# Minibinder variants against a teleost S100/CaBP-9k-type protein

The target is an S100/CaBP-9k-type calcium binding subdomain domain-containing protein from Teleostei.

Target sequence: MATQYTDLELAINMLVTQFHAASANEGPTLTAEEFQSMVSKELPTMVKTPGDPEGLNQLLKDMDVTEGQGVTFKDFWKLVNSLASTQFGLFQKDKNVKCTCLLL

Starting binder sequence: SLLKKLLGKSGSFGEALMALFEVIIEIIITAAIEARREARRRGLSEKEIERIVRRAAKEAFISIMREGERIGDRIFRRRFYEEAEALNN

Folding the sequences together gives this model.
Amino acid sequence: MATQYTDLELAINMLVTQFHAASANEGPTLTAEEFQSMVSKELPTMVKTPGDPEGLNQLLKDMDVTEGQGVTFKDFWKLVNSLASTQFGLFQKDKNVKCTCLLL
Amino acid sequence: SLLKKLLGKSGSFGEALMALFEVIIEIIITAAIEARREARRRGLSEKEIERIVRRAAKEAFISIMREGERIGDRIFRRRFYEEAEALNN
């Protein structure tokens, strides 16, 4: 349905805009420090970001971010995917899956 | 809602993420409702209906995440490469 894709594009456009606003010059990538600051400030209850450089580097490696390169929106989308998967319980082994019918 | 609790008092980034998750939920629910309607039309058992609905929801989620990546890449390319080149011509 056109309405659903339009809403999806609008939401993603808002997210892309905010991602780049976190860059000091609104560039195409975030430094590791900018990424950590954004996550700690904006998503404190959804993502635990390690407070030291070694933990942050391991997080970026787990996200398949190339060492020494900035974090792209595509890399950030991997985190979004993980958060959404956990939030909606679609991949949980729990027999009491949070049913989408509860949202109806 | 759970989303409001998870996001807490968030700034503009948190609001954008909340909007995204609300869209994702609606698309998943729509897919689940349609799958349930079709399974009931076929006269399937309640156990089979639940399995089919769960599968439809999972497939919808995977599709949304794949499409979202493509949309984000398109917006990124437009913002930093294609529109900049057009303005220079």
């Amino acid at each position: 349905m056109a309405t659903q894709y339009t809403d999806l594009e609008l939401a993603i456009n808002m997210l892309v805009t905010q991602f780049h606003a976190a860059s000091a010059n609104e560039g195409p990538t975030l430094t590791a420090e900018e990424f950590q600051s954004m996550v700690s400030k904006e998503l404190p209850t959804m993502v635990k970001t390690p407070g030291d450089p070694e933990g942050l580097n391991q997080l970026l490696k787990d996200m398949d971010v190339t060492e020494g390169q900035g974090v792209t929106f595509k890399d950030f989308w991997k985190l979004v995917n993980s958060l959404a998967s956990t939030q909606f319980g679609l991949f949980q082994k729990d027999k009491n899956v949070k049913c989408t019918c509860l949202l109806l | 809602s759970l989303l409001k609790k998870l996001l807490g008092k968030s700034g503009s980034f948190g609001e954008a993420l909340m909007a995204l998750f609300e869209v994702i939920i609606e698309i998943i629910i729509t897919a689940a409702i349609e799958a349930r309607r079709e399974a009931r039309r076929r006269g399937l058992s309640e156990k089979e209906i639940e399995r089919i609905v769960r599968r439809a929801a999972k497939e919808a989620f995977i599709s949304i995440m794949r499409e979202g990546e493509r949309i984000g890449d398109r917006i990124f390319r437009r913002r930093f490469y294609e529109e900049a080149e057009a303005l220079n011509n």

All structures and binding effects described here are computed; none is measured.

## Thr30→Ile

The modeled complex suggests that Thr30→Ile leaves binding about the same, so the starting design remains the incumbent. In binder helix 2, threonine grazes target Gln4, whereas isoleucine packs against it without evident benefit.

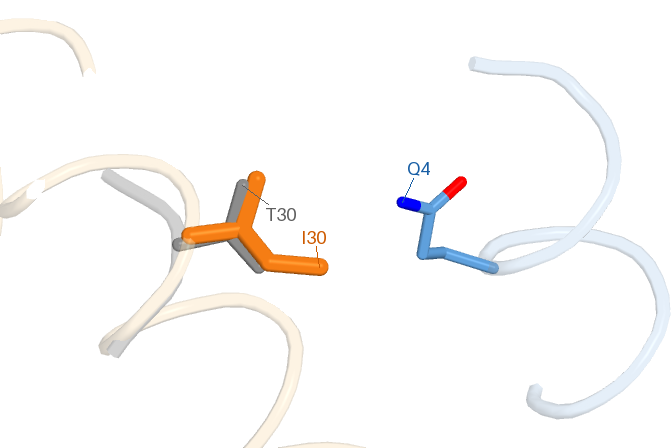
Thr30→Ile beside target Gln4, with the old side chain gray, the new one orange and target residues blue. In every panel, a dashed line is a polar contact in that particular model; the text follows the consensus of the predictions, so the two can differ.

## Phe13→Ile

With Phe13→Ile, the binder is predicted to bind more readily, and this mutant becomes the incumbent. Both side chains reach from helix 2 into a largely hydrophobic pocket formed by target Leu15, Gln18, Phe19, Met38, Glu42 and Phe76. The smaller, branched isoleucine may fit there more comfortably than a ring. Elsewhere, binder Phe21 loses contact with target Phe88.

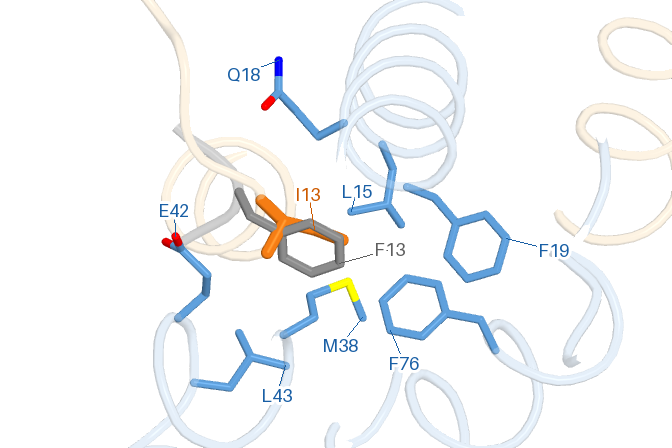
Phe13→Ile among target Leu15, Gln18, Phe19, Met38, Glu42, Leu43 and Phe76.

## Lys5→Asn

The computed effect of Lys5→Asn is neutral, and the incumbent stands. Neither residue makes a lasting target contact from this position in helix 1.

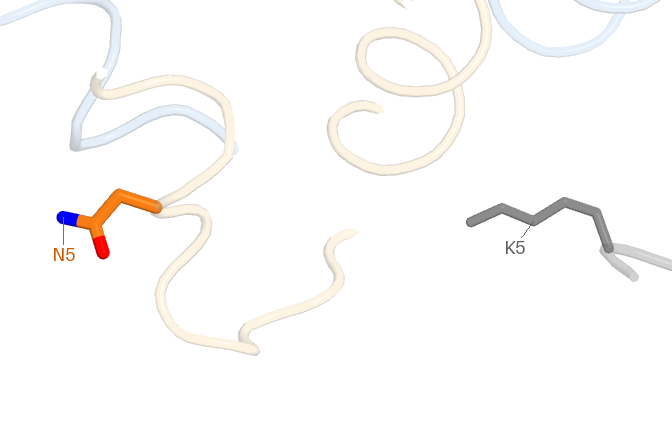
Lys5→Asn, with the old binder overlaid on the new pose and no target residue near enough to draw.

## Gly11→Pro

Modeling suggests that Gly11→Pro tightens binding, and the change joins the incumbent. The loop glycine only brushes target Gln18, while proline rests against target Met14, which binder Leu6 now also contacts. Proline adds nonpolar surface and restricts the backbone, so it may steady the loop leading into helix 2.

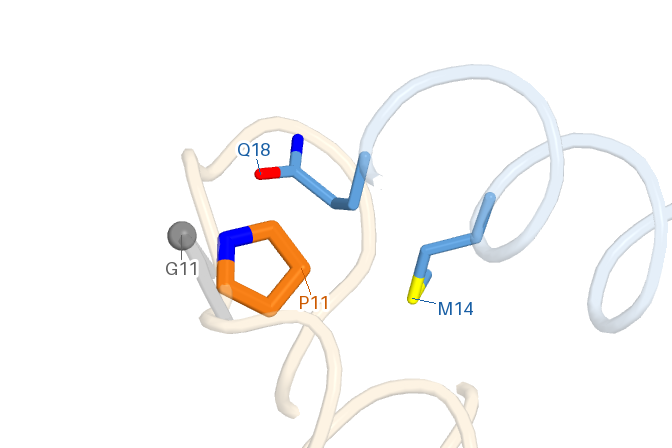
Gly11→Pro near target Met14 and Gln18.

## Lys58→Arg

The Lys58→Arg mutant is expected to bind much as the incumbent does and is set aside. In helix 3, lysine lies against target Phe91; arginine keeps the positive charge but only skims target Leu90. The original contact appears dispensable.

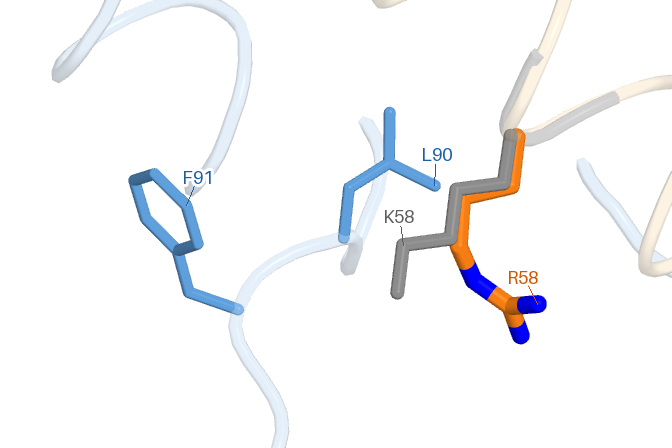
Lys58→Arg beside target Leu90 and Phe91.

## Gly68→Val

The predicted effect of Gly68→Val is detrimental, so the incumbent keeps glycine. This helix 3 glycine lightly touches target Ile12 and Trp77, and valine packs against both as well as target Leu8. However, binder Met65 loses its backbone hydrogen bond and packing with target Trp77, and binder Glu69 loses its salt bridge to target Lys74. Glycine probably permits a close approach of the helix that valine obstructs.

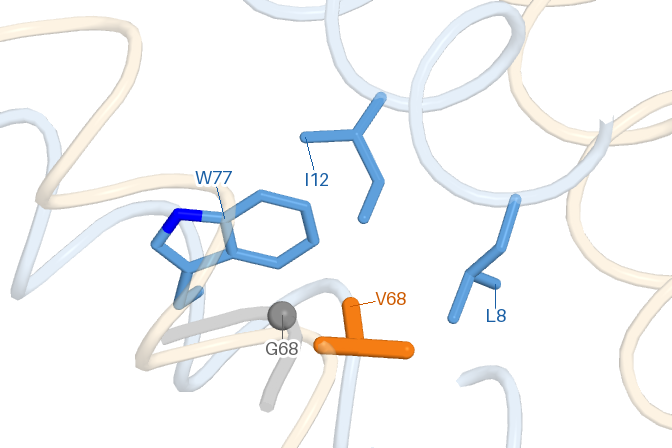
Gly68→Val against target Leu8, Ile12 and Trp77.

## Ile13→Arg and Met65→His

In the model, Ile13→Arg with Met65→His loosens binding greatly, and neither is retained. Arginine hydrogen-bonds to the backbone of target Gln18 and Ala21 but gives up isoleucine's packing with target Leu15, Phe19 and Phe76. In helix 3, histidine keeps the backbone hydrogen bond to target Trp77 and adds a hydrogen bond to target Asn81, yet no longer packs against the tryptophan. The salt bridge from binder Glu69 to target Lys74 also disappears. Placing a charge at a hydrophobic pocket is a plausible cause, although neither change is tested alone.

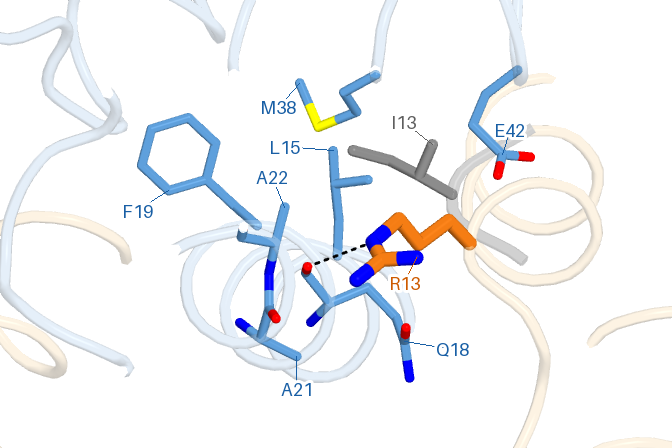
Ile13→Arg among target Leu15, Gln18, Phe19, Ala21, Ala22, Met38 and Glu42.

## Phe21→Gln and Thr30→Ile

Carrying Phe21→Gln and Thr30→Ile, the binder is predicted to bind about as before, and the incumbent stays. In helix 2, phenylalanine covers target Leu83, Ala84 and Phe88, whereas glutamine hydrogen-bonds to the backbone of target Thr100 and Leu102. Binder position 30 trades a hydrogen bond with target Gln4 for packing, and binder Leu17 loses target Met46 and Val80. New polar contacts may offset the lost hydrophobic ones.

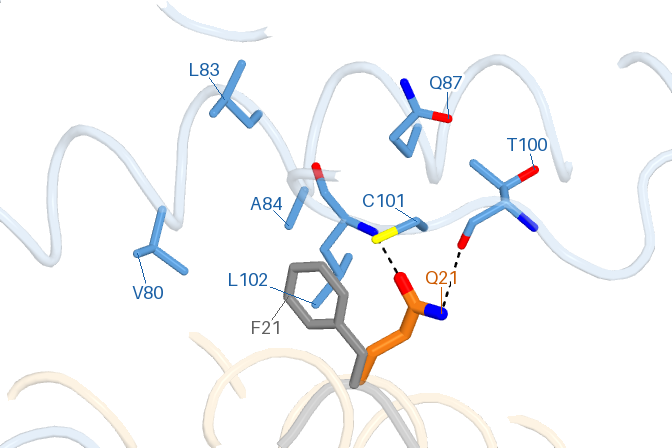
Phe21→Gln with target residues including Leu83, Ala84, Thr100, Cys101 and Leu102.

## Leu7→Ala and Pro11→Ile

The modeled effect of Leu7→Ala with Pro11→Ile is neutral, so both loop changes are dropped. Alanine gives up leucine's contact with target Met14, while isoleucine preserves proline's contact there and adds target Gln18. These effects may cancel, or both may be small.

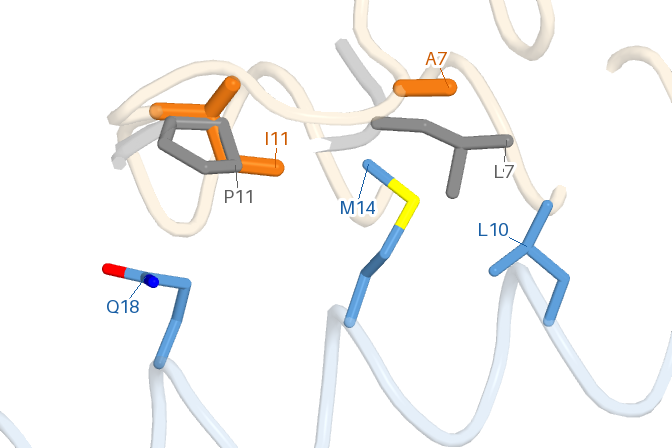
Pro11→Ile and Leu7→Ala near target Leu10, Met14 and Gln18.

## Lys58→Met

The computed complex indicates that Lys58→Met does not appreciably alter binding, and lysine stays. The uncharged methionine lies against target Leu90 in place of Phe91, exchanging one hydrophobic partner for another.

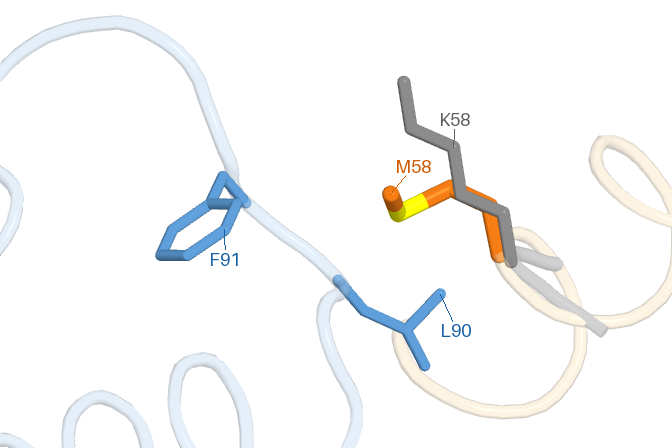
Lys58→Met beside target Leu90 and Phe91.

## Gly14→Glu

The Gly14→Glu mutant is expected to bind about as readily as the incumbent and is not adopted. In helix 2, glycine sits at the fringe of target Glu42 and Leu43, and glutamate adds only glancing contacts with target Thr45 and Met46. Binder Ile13 gains target Leu43 and binder Met65 gains target Val80, without a clear advantage.

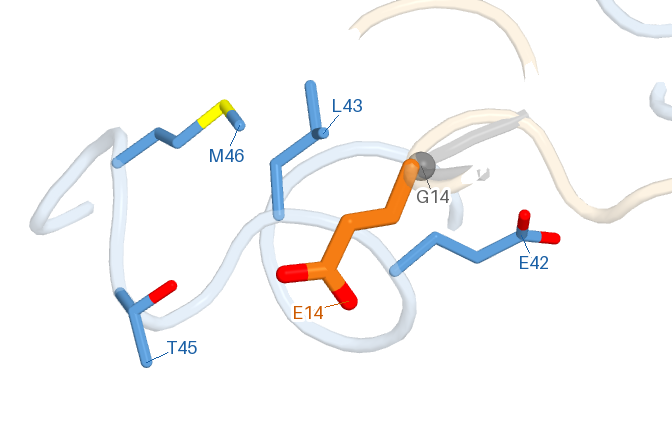
Gly14→Glu near target Glu42, Leu43, Thr45 and Met46.

## Ile75→Leu

Ile75→Leu has a neutral predicted effect, leaving the incumbent in place. Both isomers pack from helix 3 against target Ile12, Asn13 and Val16, a patch that seems to accept either shape.

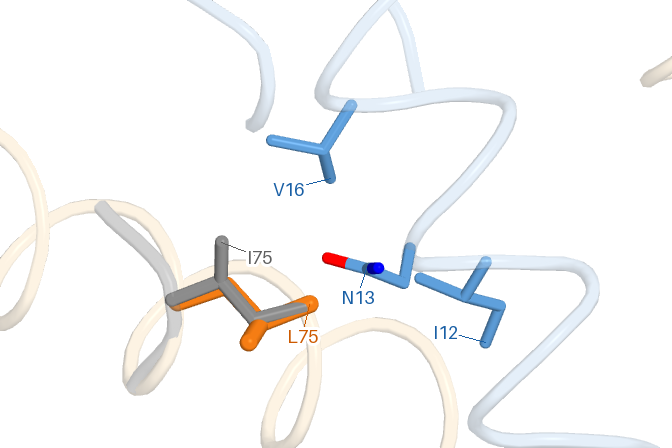
Ile75→Leu against target Ile12, Asn13 and Val16.

## Lys58→His

Modeling suggests that Lys58→His leaves binding essentially unchanged, and it is not kept. Lysine's packing with target Phe91 gives way to marginal contact with target Leu90 and Phe91, again implying that this position contributes little.

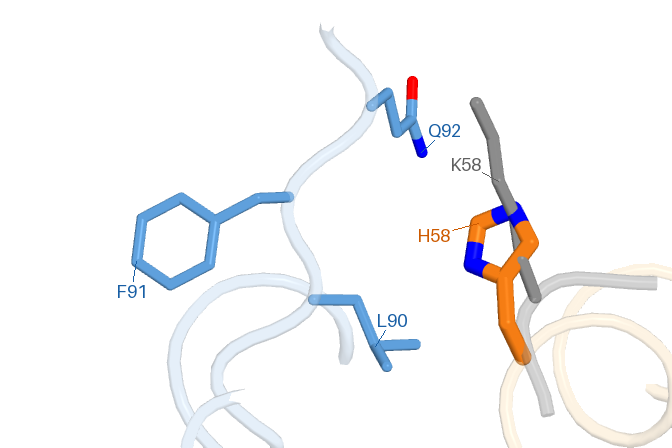
Lys58→His near target Leu90, Phe91 and Gln92.

## Ile25→Arg and Phe76→Val

With Ile25→Arg and Phe76→Val, the binder is predicted to bind more readily, and both changes enter the incumbent. In helix 2, isoleucine contacts target Phe88, whereas arginine has no stable partner. In helix 3, phenylalanine lies against target Pro28, and valine meets target Phe73 instead. Binder Met65 gains target Val80, and binder Arg79 gains target Thr17. The smaller valine may let helix 3 settle better, and arginine may suit a solvent-facing position, but their contributions cannot be separated.

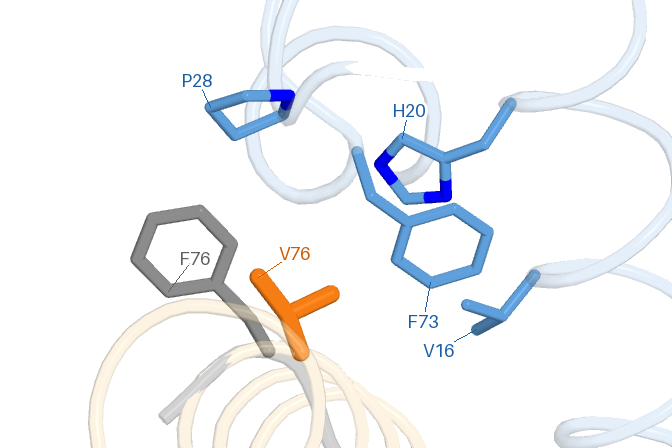
Phe76→Val among target Val16, His20, Pro28 and Phe73.

## Lys58→Arg

On the current incumbent, the computed effect of Lys58→Arg is again neutral, and lysine remains. Here lysine has no persistent contact, while arginine reaches target Phe91. Binder Asp73 gains a salt bridge to target Lys74, but binder Arg79 loses its packing with target Thr17.

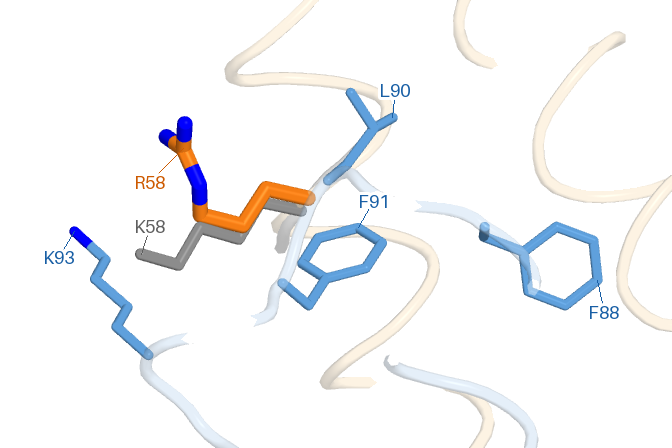
Lys58→Arg near target Phe88, Leu90, Phe91 and Lys93.

## Ala57→Trp

The modeled complex suggests that Ala57→Trp makes little difference to binding, so the incumbent holds. Alanine in helix 3 has no regular partner; tryptophan hydrogen-bonds to the backbone of target Phe88 and leans on target Leu90. The contacts do not explain the lack of gain.

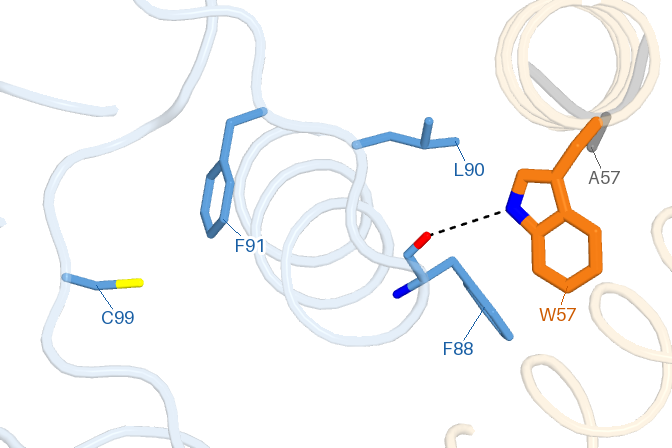
Ala57→Trp with target Phe88, Leu90, Phe91 and Cys99.

## Arg36→Met and Glu50→Asp

The mutant with Arg36→Met and Glu50→Asp is expected to bind much as before and is not carried forward. These positions, in helices 2 and 3 respectively, make no consistent target contact before or after the changes.

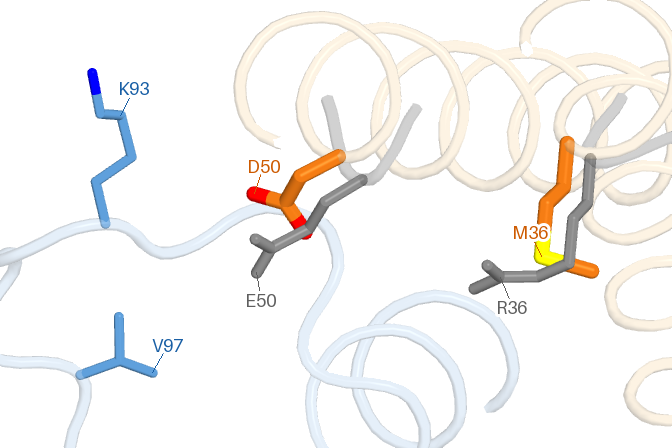
Glu50→Asp and Arg36→Met with target Lys93 and Val97.

## Phe61→Tyr

The predicted effect of Phe61→Tyr is neutral, and the incumbent keeps phenylalanine. Both rings extend from helix 3 onto target Ala84, Ser85 and Phe88. Tyrosine adds hydrogen bonds to target Asn81 and Ser85 and packing with target Leu90 and Phe91, while binder Met65 loses target Ala84. The new bonds may only repay the cost of removing water from the hydroxyl.

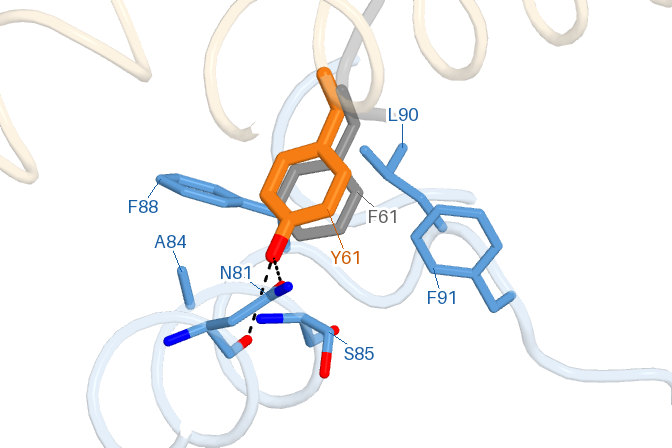
Phe61→Tyr among target Asn81, Ala84, Ser85, Phe88, Leu90 and Phe91.

## Met18→Trp and Glu22→Met

In the model, Met18→Trp with Glu22→Met leaves binding about level with the incumbent, and neither helix 2 change is kept. Binder Met18 scarcely reaches target Met46, while tryptophan packs against it and target Gln87. Binder position 22 has no steady partner in either form. The extra surface brings no apparent benefit.

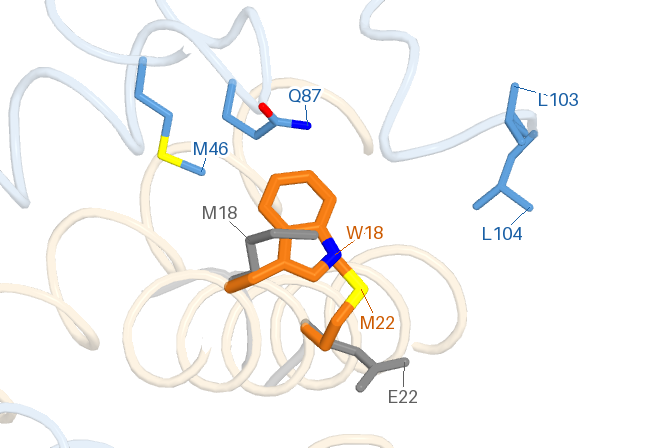
Met18→Trp and Glu22→Met with target Met46, Gln87, Leu103 and Leu104.

## The resulting design and the target's preferences

The best design combines Gly11→Pro, Phe13→Ile, Ile25→Arg and Phe76→Val. It is predicted to bind far better than the start, and its interface is modeled with confidence.

Final binder sequence: SLLKKLLGKSPSIGEALMALFEVIREIIITAAIEARREARRRGLSEKEIERIVRRAAKEAFISIMREGERIGDRIVRRRFYEEAEALNN

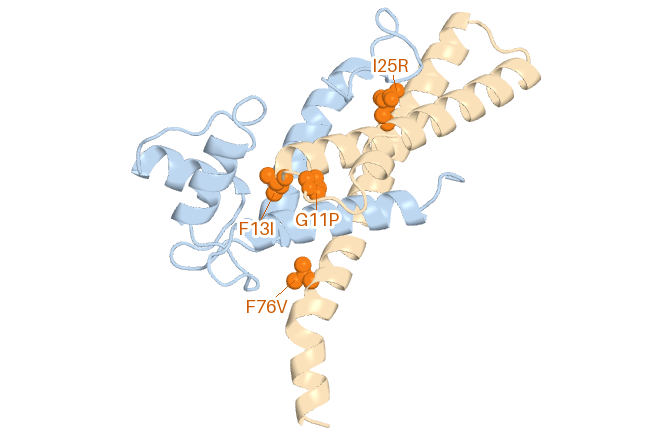
The whole final complex, with the target pale blue, the binder pale orange and side chains that differ from the start as orange spheres.

The predictions favor a closely fitted, mostly hydrophobic face on binder helices 2 and 3. At binder position 13, isoleucine is preferred to phenylalanine for the pocket around target Leu15, Phe19 and Phe76, and at position 11 proline is preferred to glycine beside target Met14. Binder Leu17, Leu20, Phe21, Phe61 and Met65 cover the target helix running from Trp77 to Phe88, with either phenylalanine or tyrosine acceptable at binder position 61. Aliphatic side chains at binder positions 64, 71 and 75 follow target Leu8, Ile12 and Val16. Binder Arg25 and Val76 are favored as a pair. Polar support comes from binder Glu69, which pairs with target Lys74, and binder Arg79, which hydrogen-bonds to target Asn13 and Thr17.

The models argue for keeping glycine at binder position 68, where valine appears too bulky, and against combining Arg13 with His65. They show no clear reward for the changes tried at binder positions 5, 14, 30, 57 and 58, which suggests that added contacts at the margins matter less than the fit of the central ones.